Side-chain swaps in a nanobody against a Bradyrhizobium DUF1488 protein

The target, a DUF1488 domain-containing protein from Bradyrhizobium, had the sequence MIEFPNHSRSYDQTRRAVRFWGHDSAIEASFFIDEGALKRIQPDARPDESGFLNAFDSNRDAICAAAARIYVRGSRGSYNLVAANF

The starting binder, a 118-residue nanobody, had the sequence QVQLVETGGGLVQAGGSLRLSCATSGFTLSNAFLGWYRQAPGKERELVASILGKHIIKYADSVKGRFTISRDNAKNTISLEMNSLKPDDTAVYYCNIERYSGGLYNNWGQGTQVTVSS

Here is the predicted structure of the unmutated complex.
């Protein structure tokens, strides 16, 4: 079962997304949530790095629930959350 | 212990209305995907409506404009107001809560039958 004990996150300028991590036992999975999804979740988020990080932090549990929906056990790599996932 | 109990199902004529309620207990509704799903005989369970927070609402195309999902945090209930019902809406309707809170939790009710006669 995937969990999200690591509360770290970072803004990725190239992807225009916030990166965060989940763990399924010893397996680490990378997740990205794009700016469109963050705006859907928090429409008043400022359209800059700090604004998107704040939107992520304020909505972390909902974002982690969405990440768990798209997670495929045993598959490694990164996952992308977009507005349609919310 | 998490519990979900659906009520409000029944038999109704086409064009009629029903209101489903889902009583919830054993957890906090915040930061959760709250939803109604339905399953007709011989078909897969499908999403009818979902709500996240107070403004992120989705509806299946087949119910848009006719159904309204809502939540009442004070009463710990999730409701589905169904108007302009059609025979194709006949199904068992299930309340669902999916949340993350130190772990992933996905809980289903037992379902309530909705039958729409022509």
């Amino acid at each position: 079962m995937i969990e999200f004990p690591n509360h770290s996150r970072s803004y990725d300028q190239t992807r225009r997304a916030v990166r965060f991590w989940g763990h399924d036992s010893a397996i680490e999975a990378s997740f990205f949530i794009d700016e469109g999804a963050l705006k859907r979740i928090q429409p008043d988020a400022r359209p800059d790095e700090s604004g998107f990080l704040n939107a992520f932090d304020s909505n972390r549990d909902a974002i982690c629930a969405a990440a768990a929906r798209i997670y495929v056990r045993g598959s490694r790599g990164s996952y992308n959350l977009v507005a349609a996932n919310f | 212990q998490v519990q979900l109990v659906e009520t409000g199902g029944g038999l109704v004529q086409a064009g009629g209305s029903l209101r489903l309620s889902c009583a919830t207990s054993g957890f906090t509704l915040s930061n959760a995907f709250l939803g109604w799903y339905r399953q007709a005989p011989g078909k897969e369970r499908e999403l009818v409506a979902s709500i996240l927070g107070k403004h992120i609402i989705k509806y299946a195309d087949s119910v848009k404009g006719r159904f309204t999902i809502s939540r009442d945090n004070a009463k710990n209930t999730i409701s589905l107001e169904m108007n302009s019902l059609k025979p194709d809406d006949t199904a068992v309707y299930y309340c669902n809560i999916e949340r993350y809170s130190g772990g992933l939790y996905n809980n289903w009710g037992q379902g309530t039958q909705v039958t729409v006669s022509s």

The site comprised the target's helical residues Arg40 and Ile41, a helical stretch from Ser58 to Arg69, and Ala84 and Asn85, with loop residues at the N-terminus, Pro43 and Phe86. Numbering runs sequentially along each chain rather than by an antibody scheme. All structures and binding effects here were computed, not measured. Each candidate was built from, and compared with, the best design so far, called the incumbent.

The first candidate had threonine in place of Gly103, a CDR3 residue with no persistent target contact. Its predicted binding trailed the incumbent's by far. No reliable pose emerged. The contacts offered no explanation, though glycine permits backbone turns that a branched residue resists.

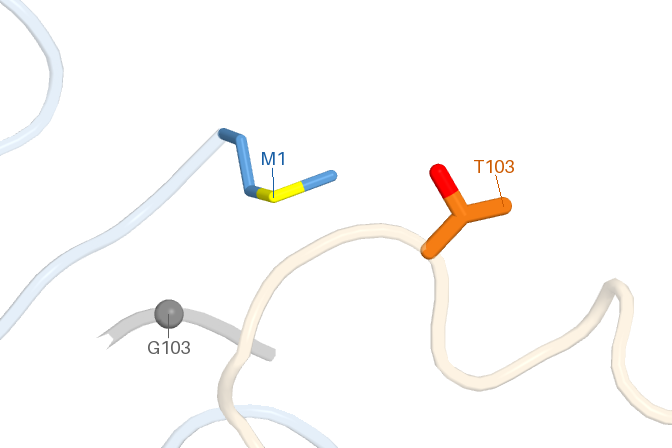
Threonine in place of Gly103 near target Met1, overlaid on the earlier pose, with the old side chain gray, the new one orange and target residues blue. These views use one predicted model apiece and draw its polar contacts as dashes; the discussion ignores those that don't recur across predictions.

The next candidate carried two CDR3 swaps, proline in place of Tyr100 and tryptophan in place of Leu104. The tyrosine had hydrogen-bonded to the backbone of target Phe4 and lain against Phe4, Cys64 and Ala65; the leucine had touched target Ala68. The predicted effect was a severe impairment. The complex could not be placed with confidence. Proline lacks tyrosine's reach and hydroxyl, but the bulky tryptophan may also have contributed.

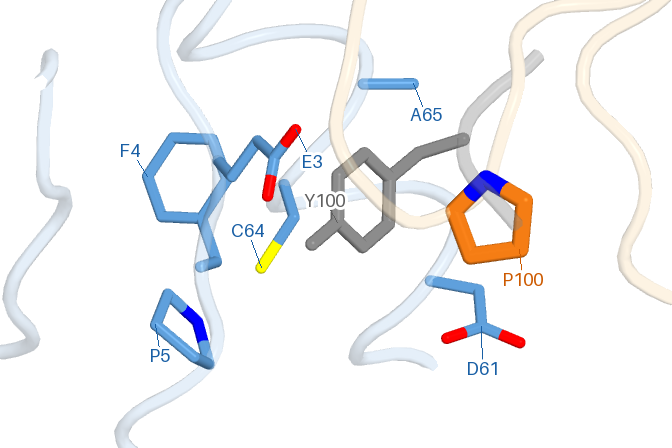
Proline in place of Tyr100, with target Phe4, Cys64 and Ala65.

In CDR2, leucine in place of His55 came with glutamine in place of Ile57. The histidine had hydrogen-bonded to the backbone of target Arg40 and Ile41 and rested on Pro43, while the isoleucine only grazed Arg40. Computed affinity was far lower than the incumbent's. No dependable pose remained. Leucine's side chain cannot hydrogen-bond, a plausible cause, although the swaps were not separated.

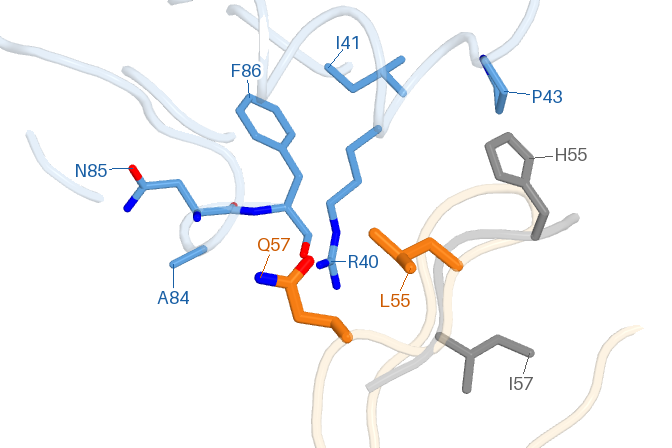
Leucine in place of His55 and glutamine in place of Ile57, with target Arg40, Ile41 and Pro43.

Isoleucine in place of Phe33, in CDR1, was paired with leucine in place of Ile56, in CDR2. The phenylalanine had covered target Ala65, Ala66, Arg69 and Phe86, and Ile56 had met target Arg40, Ile41 and Phe86. Introducing the pair sharply lowered predicted affinity. The binding arrangement became uncertain. Both positions stayed hydrophobic, so shape probably mattered at one or both.

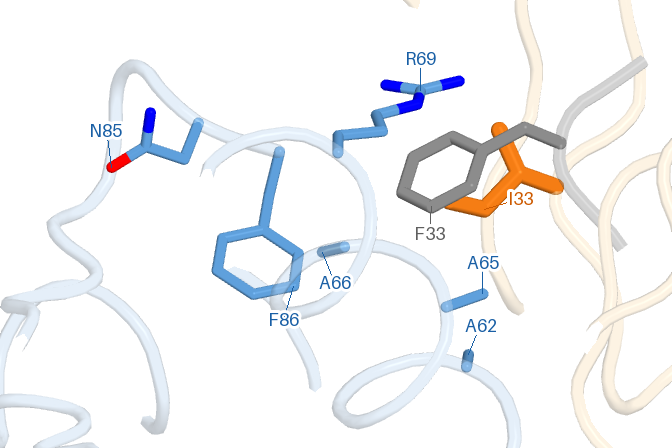
Isoleucine in place of Phe33, with target Ala65, Ala66, Arg69 and Phe86.

Another candidate had leucine in place of Gly53, a CDR2 residue without a lasting target contact. The computed verdict was improved binding, and this became the incumbent. Leu53 settled against target Ile41, although binder Lys58 stopped packing against target Phe86. The leucine probably covered hydrophobic surface that glycine could not reach.

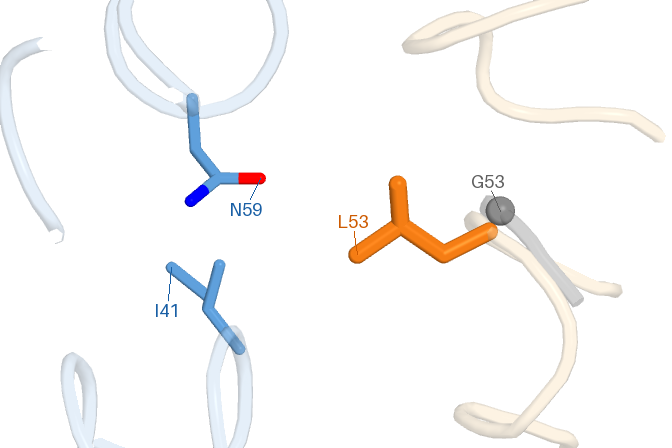
Leucine in place of Gly53, with target Ile41 and Asn59.

Tyrosine in place of Phe33 added a hydroxyl to the ring lying over target Ala65, Ala66, Arg69 and Phe86. This variant was predicted to bind worse. Tyr33 kept only Ala65 and Arg69. Binder Leu52 also lost its contact with target Phe86, and binder Lys58 its bond to target Ala84. In these surroundings, the hydroxyl apparently disturbed the packing without finding a partner.

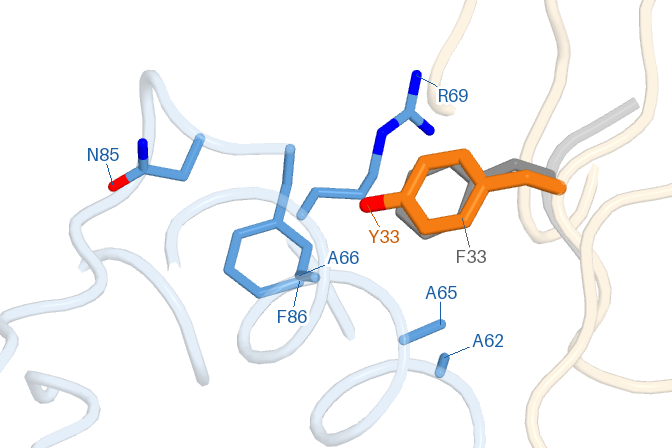
Tyrosine in place of Phe33, with target Ala65, Ala66, Arg69 and Phe86.

Aspartate in place of Leu52 altered a CDR2 residue nestled against target Ala62 and Phe86. Modelled binding fell far short of the incumbent's. No trustworthy pose was found. Burying a charge against nonpolar side chains costs it its surrounding water, which likely explained the loss.

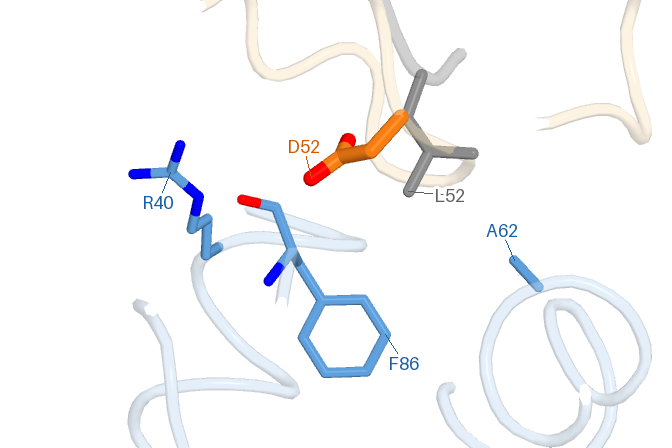
Aspartate in place of Leu52, overlaid on the earlier pose, with target Arg40, Ala62 and Phe86.

Tyrosine in place of Lys58 changed the CDR2 residue that hydrogen-bonded to the backbone of target Ala84 and Phe86. The calculation indicated a probable impairment. Tyr58 held no stable contact, and binder Leu52 came away from target Ala62. Lysine's flexible, positively charged tip presumably suited the backbone oxygens at the target's C-terminus better than a rigid ring did.

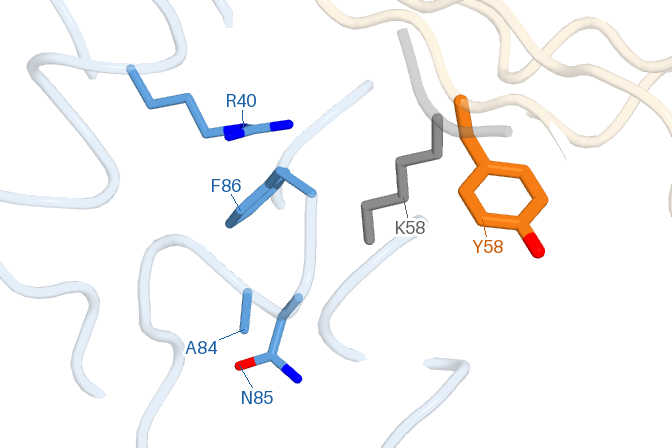
Tyrosine in place of Lys58, with target Ala84, Asn85 and Phe86.

Phenylalanine in place of Tyr100 was combined with alanine in place of Leu104. The tyrosine had bonded to target Phe4 and packed there and on Cys64 and Ala65; the leucine by now touched target Ala65 and Ala68. Predicted affinity was lower. The pose shifted, leaving Phe100 skimming Ala68 and Ala104 without a partner. Binder Asn31 and Leu53 gained packing on target Asp61 and Ala62, but CDR2 lost packing on target Arg40, Ile41 and Pro43. Losing the hydroxyl, the leucine's bulk or both may have loosened CDR3.

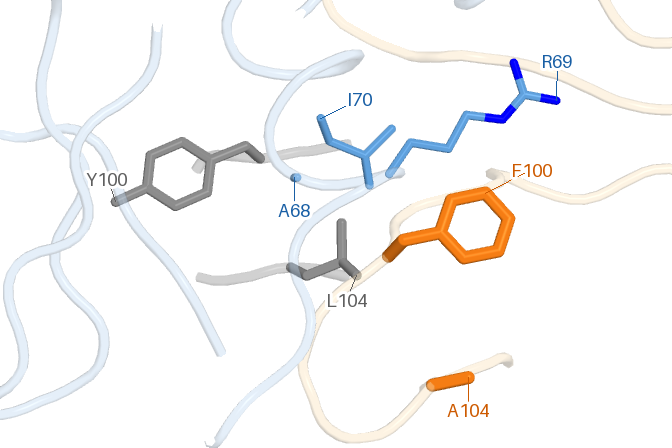
Phenylalanine in place of Tyr100 and alanine in place of Leu104, with target Ala68, Arg69 and Ile70 and the old binder overlaid on the new pose.

Glutamate in place of Phe33 came with phenylalanine in place of Gly102. Phe33 had lain on target Ala65, Ala66, Arg69 and Phe86, whereas the CDR3 glycine brushed target Glu3. Introducing these swaps greatly lowered computed affinity. The model gave no credible pose. Glutamate probably suited the largely nonpolar patch poorly despite Arg69, and the new ring may have crowded CDR3.

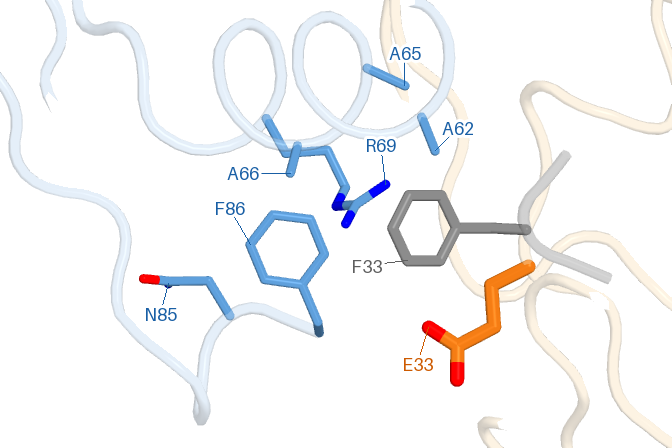
Glutamate in place of Phe33, with target Ala65, Ala66, Arg69 and Phe86.

Two CDR1 swaps followed, glycine in place of Asn31 and proline in place of Phe33. The asparagine had lightly touched target Ser58, Asn59, Asp61 and Ala62, beside the helical patch covered by Phe33. The predicted verdict was greatly reduced binding. The pose was unresolved. Besides removing the aromatic ring, the pair may have changed the loop's shape.

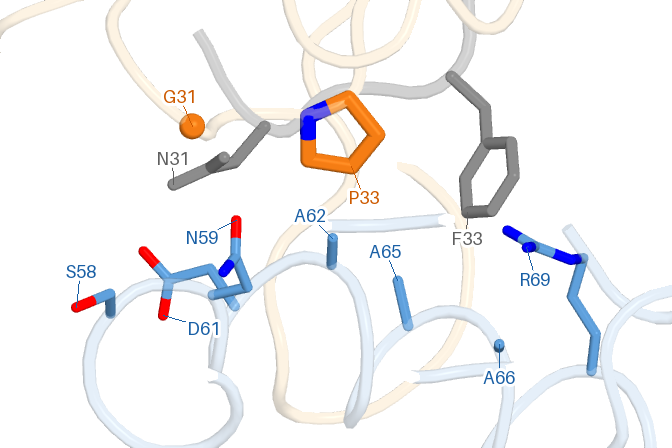
Glycine in place of Asn31 and proline in place of Phe33, with target Asn59, Ala62, Ala65 and Arg69.

Valine in place of Phe33 was tried with tryptophan in place of Gly103. The phenylalanine had spanned target Ala65 to Phe86 as before, and the glycine now grazed target Met1 and Ile2. This variant was expected to bind much worse. The binder moved, putting Val33 on target Asp61 and Ala62 and Trp103 on target Glu3 and Pro5. Binder Ser50 gained a hydrogen bond to target Arg69, but CDR2 exchanged several contacts, losing target Pro43 and the bond to Ala84. The new contacts apparently did not repay those displaced.

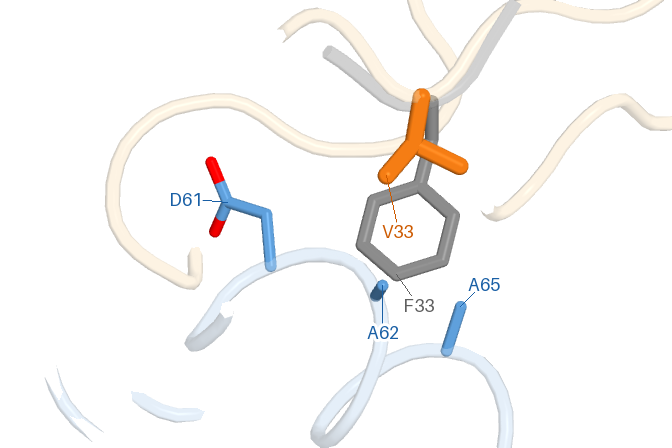
Valine in place of Phe33, with target Asp61, Ala62 and Ala65 and the old binder overlaid on the new pose.

Phenylalanine in place of Tyr100 was next paired with proline in place of Gly102. The tyrosine had linked target Phe4 with Cys64 and Ala65, and the glycine had brushed target Glu3. Predicted binding lagged far behind the incumbent's. In a shifted pose, Phe100 only grazed target Ala68, and Pro102 target Ile2. Binder Leu104 lost its packing, and binder Lys58 lost its bond to target Phe86 and approached the like charge of target Arg69. Both Phe100 candidates had slipped, suggesting an anchoring role for the hydroxyl, though neither isolated it.

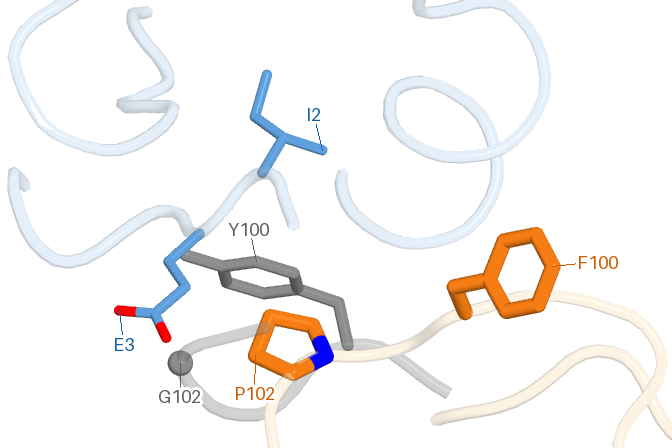
Phenylalanine in place of Tyr100 and proline in place of Gly102, with target Ile2 and Glu3 and the old binder overlaid on the new pose.

Tyrosine in place of Phe33 was then combined with tryptophan in place of Glu98. The phenylalanine had covered target Ala65, Ala66, Arg69 and Phe86, and the CDR3 glutamate had packed against Arg69 and formed a salt bridge with it. The prediction was an improvement, and the pair entered the incumbent.

Tyr33 hydrogen-bonded to the backbone of target Ala62 and packed against Ala62, Ala65 and Arg69. Trp98 bonded to the backbone of target Ala65 and lay against Ala68 and Arg69. Binder Leu104 traded target Ala65 for Met1, and binder Leu52 lost target Phe86. Small alanines can leave a helix backbone accessible, and arginine stacks well with aromatic rings, which may have outweighed the lost salt bridge. Since Tyr33 alone had fared worse, the gain probably came from Trp98 or from cooperation between the two.

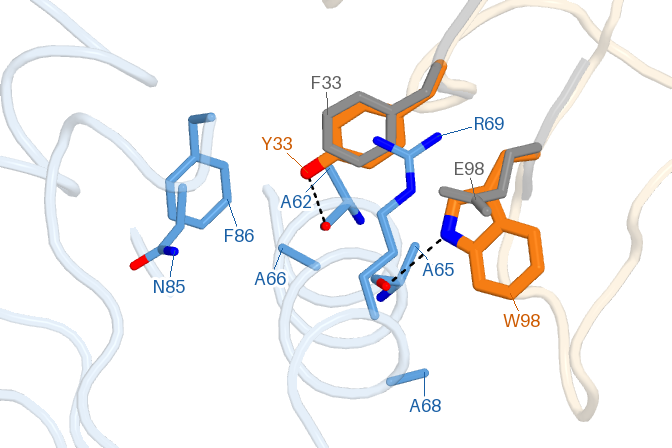
Tyrosine in place of Phe33 and tryptophan in place of Glu98, with target Ala62, Ala65, Ala68 and Arg69.

Glutamine in place of Asn31 lengthened a side chain that only skimmed target Ser58, Asn59 and Ala62. Computed affinity was higher, and this candidate became the incumbent. Gln31 hydrogen-bonded to the backbone of target Ser58, Asp61 and Ala62 and packed against Asn59, Asp61 and Ala62. The extra methylene apparently brought the amide within bonding distance.

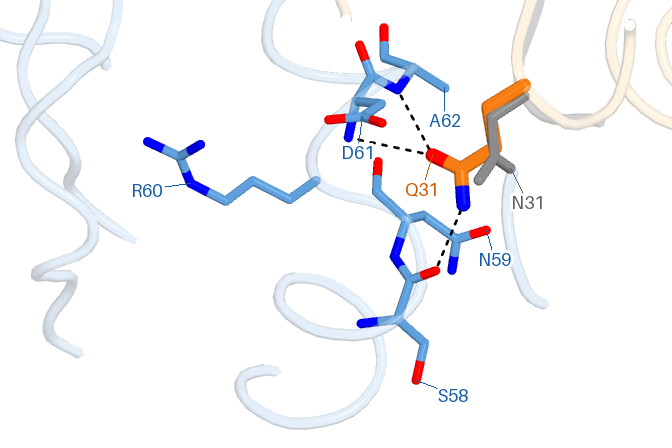
Glutamine in place of Asn31, with target Ser58, Asn59, Asp61 and Ala62.

In CDR3, tyrosine in place of Arg99 accompanied isoleucine in place of Tyr100. The arginine had just reached target Ala65; Tyr100 had bonded to target Phe4 and packed against Phe4, Asp61, Cys64 and Ala65. Introducing the pair lowered predicted affinity steeply. Tyr99 found no lasting partner, and Ile100 kept only Asp61 and Cys64. Binder Tyr33 and Trp98 both lost their backbone hydrogen bonds, suggesting that the disturbance spread to neighbors.

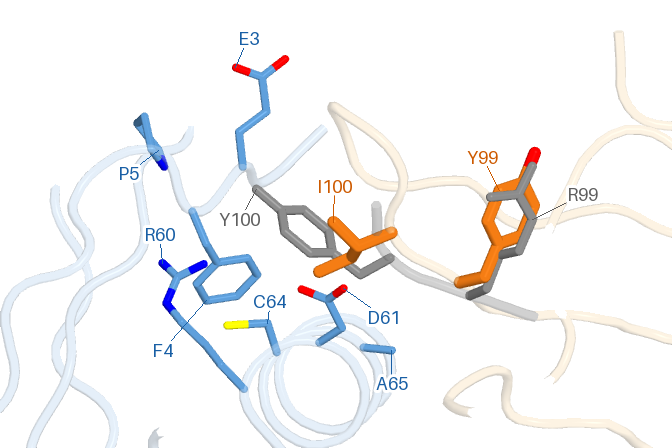
Tyrosine in place of Arg99 and isoleucine in place of Tyr100, with target Phe4, Asp61, Cys64 and Ala65.

Aspartate in place of Arg99 reversed the charge of a residue with only a glancing contact to target Ala65. The modelled verdict was severely reduced binding. No convincing pose resulted. So slight a contact did not explain this; the arginine may have supported the shape or charge balance of CDR3.

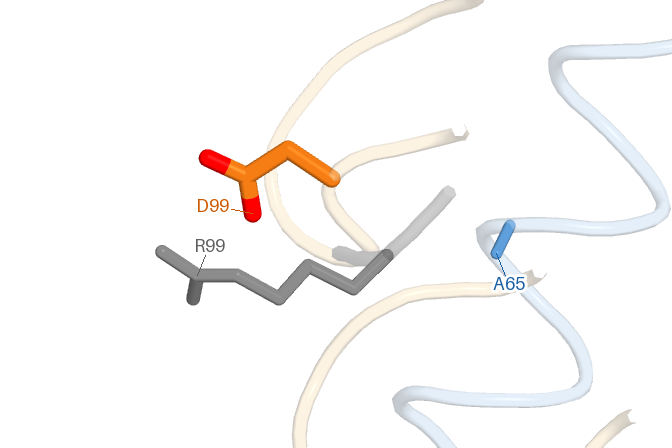
Aspartate in place of Arg99, with target Ala65.

Lysine in place of Gln31 replaced the amide bonded to the backbone of target Ser58, Asp61 and Ala62. This variant was predicted to bind less well. Lys31 only hydrogen-bonded to target Asn59. Lysine can donate hydrogen bonds but cannot accept them, so it probably could not reproduce the amide's network.

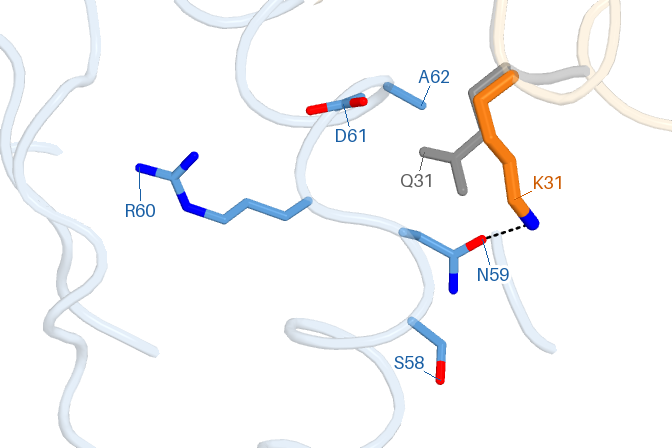
Lysine in place of Gln31, with target Ser58, Asn59, Asp61 and Ala62.

Arginine in place of Tyr100 was paired with proline in place of Ser101. The tyrosine had bridged target Phe4 and the helix at Asp61, Cys64 and Ala65, while the CDR3 serine lightly touched Asp61. Predicted binding trailed the incumbent's by a wide margin. The pose could not be established. Loss of the ring, stiffening by proline or both could have been responsible.

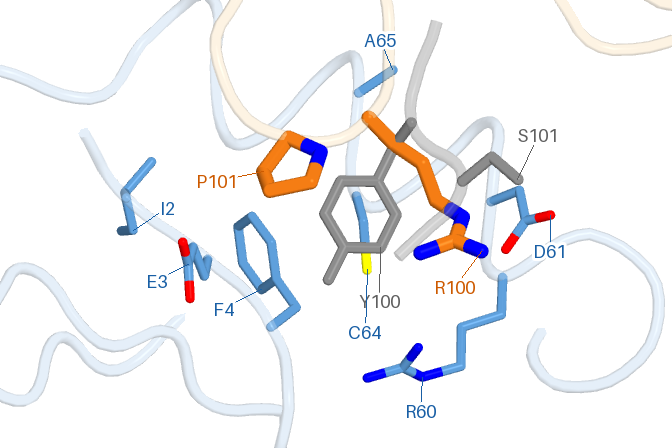
Arginine in place of Tyr100 and proline in place of Ser101, with target Phe4, Asp61, Cys64 and Ala65.

The best design overall carried Gln31, Tyr33, Leu53 and Trp98. It had a confidently modelled interface and was predicted to bind far better than the starting nanobody. Its sequence was QVQLVETGGGLVQAGGSLRLSCATSGFTLSQAYLGWYRQAPGKERELVASILLKHIIKYADSVKGRFTISRDNAKNTISLEMNSLKPDDTAVYYCNIWRYSGGLYNNWGQGTQVTVSS

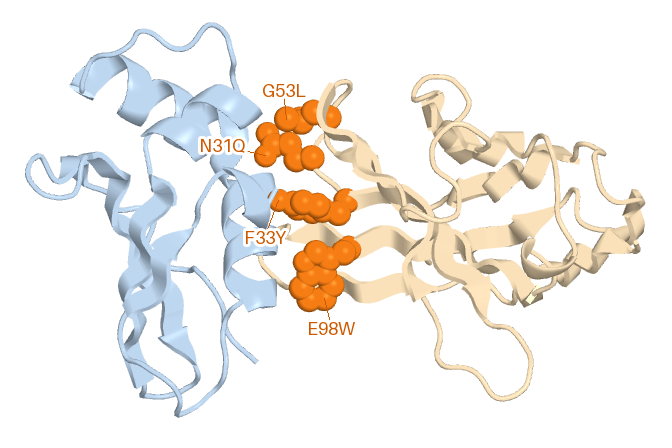
The final complex, with the target pale blue, the binder pale orange and side chains that differ from the start as orange spheres.

The predictions favored side chains that both packed against this target and hydrogen-bonded to its backbone. Along the target's Ser58 to Arg69 stretch, that meant glutamine at binder position 31 and aromatic rings at 33 and 98, with Tyr33 favored only alongside Trp98. Binder Tyr100 tied this helix to target Phe4, and every candidate replacing it fared worse, though each included a second swap. Binder Leu104 added nonpolar contact with target Met1, Ile2 and Ala68.

In CDR2, the predictions favored hydrophobic residues at 52, 53 and 56, with Leu53 against target Ile41 and Ile56 reaching Phe86. They also favored keeping the binder's backbone-binding residues, His55 for target Arg40 and Ile41, and Lys58 for target Ala84 and Phe86. They argued against aspartate at binder positions 52 and 99, lysine at 31, tyrosine at 58 and threonine at 103. Less certainly, because those swaps came in pairs, they argued against nonaromatic residues at 33 and against proline or added bulk at 101 to 103.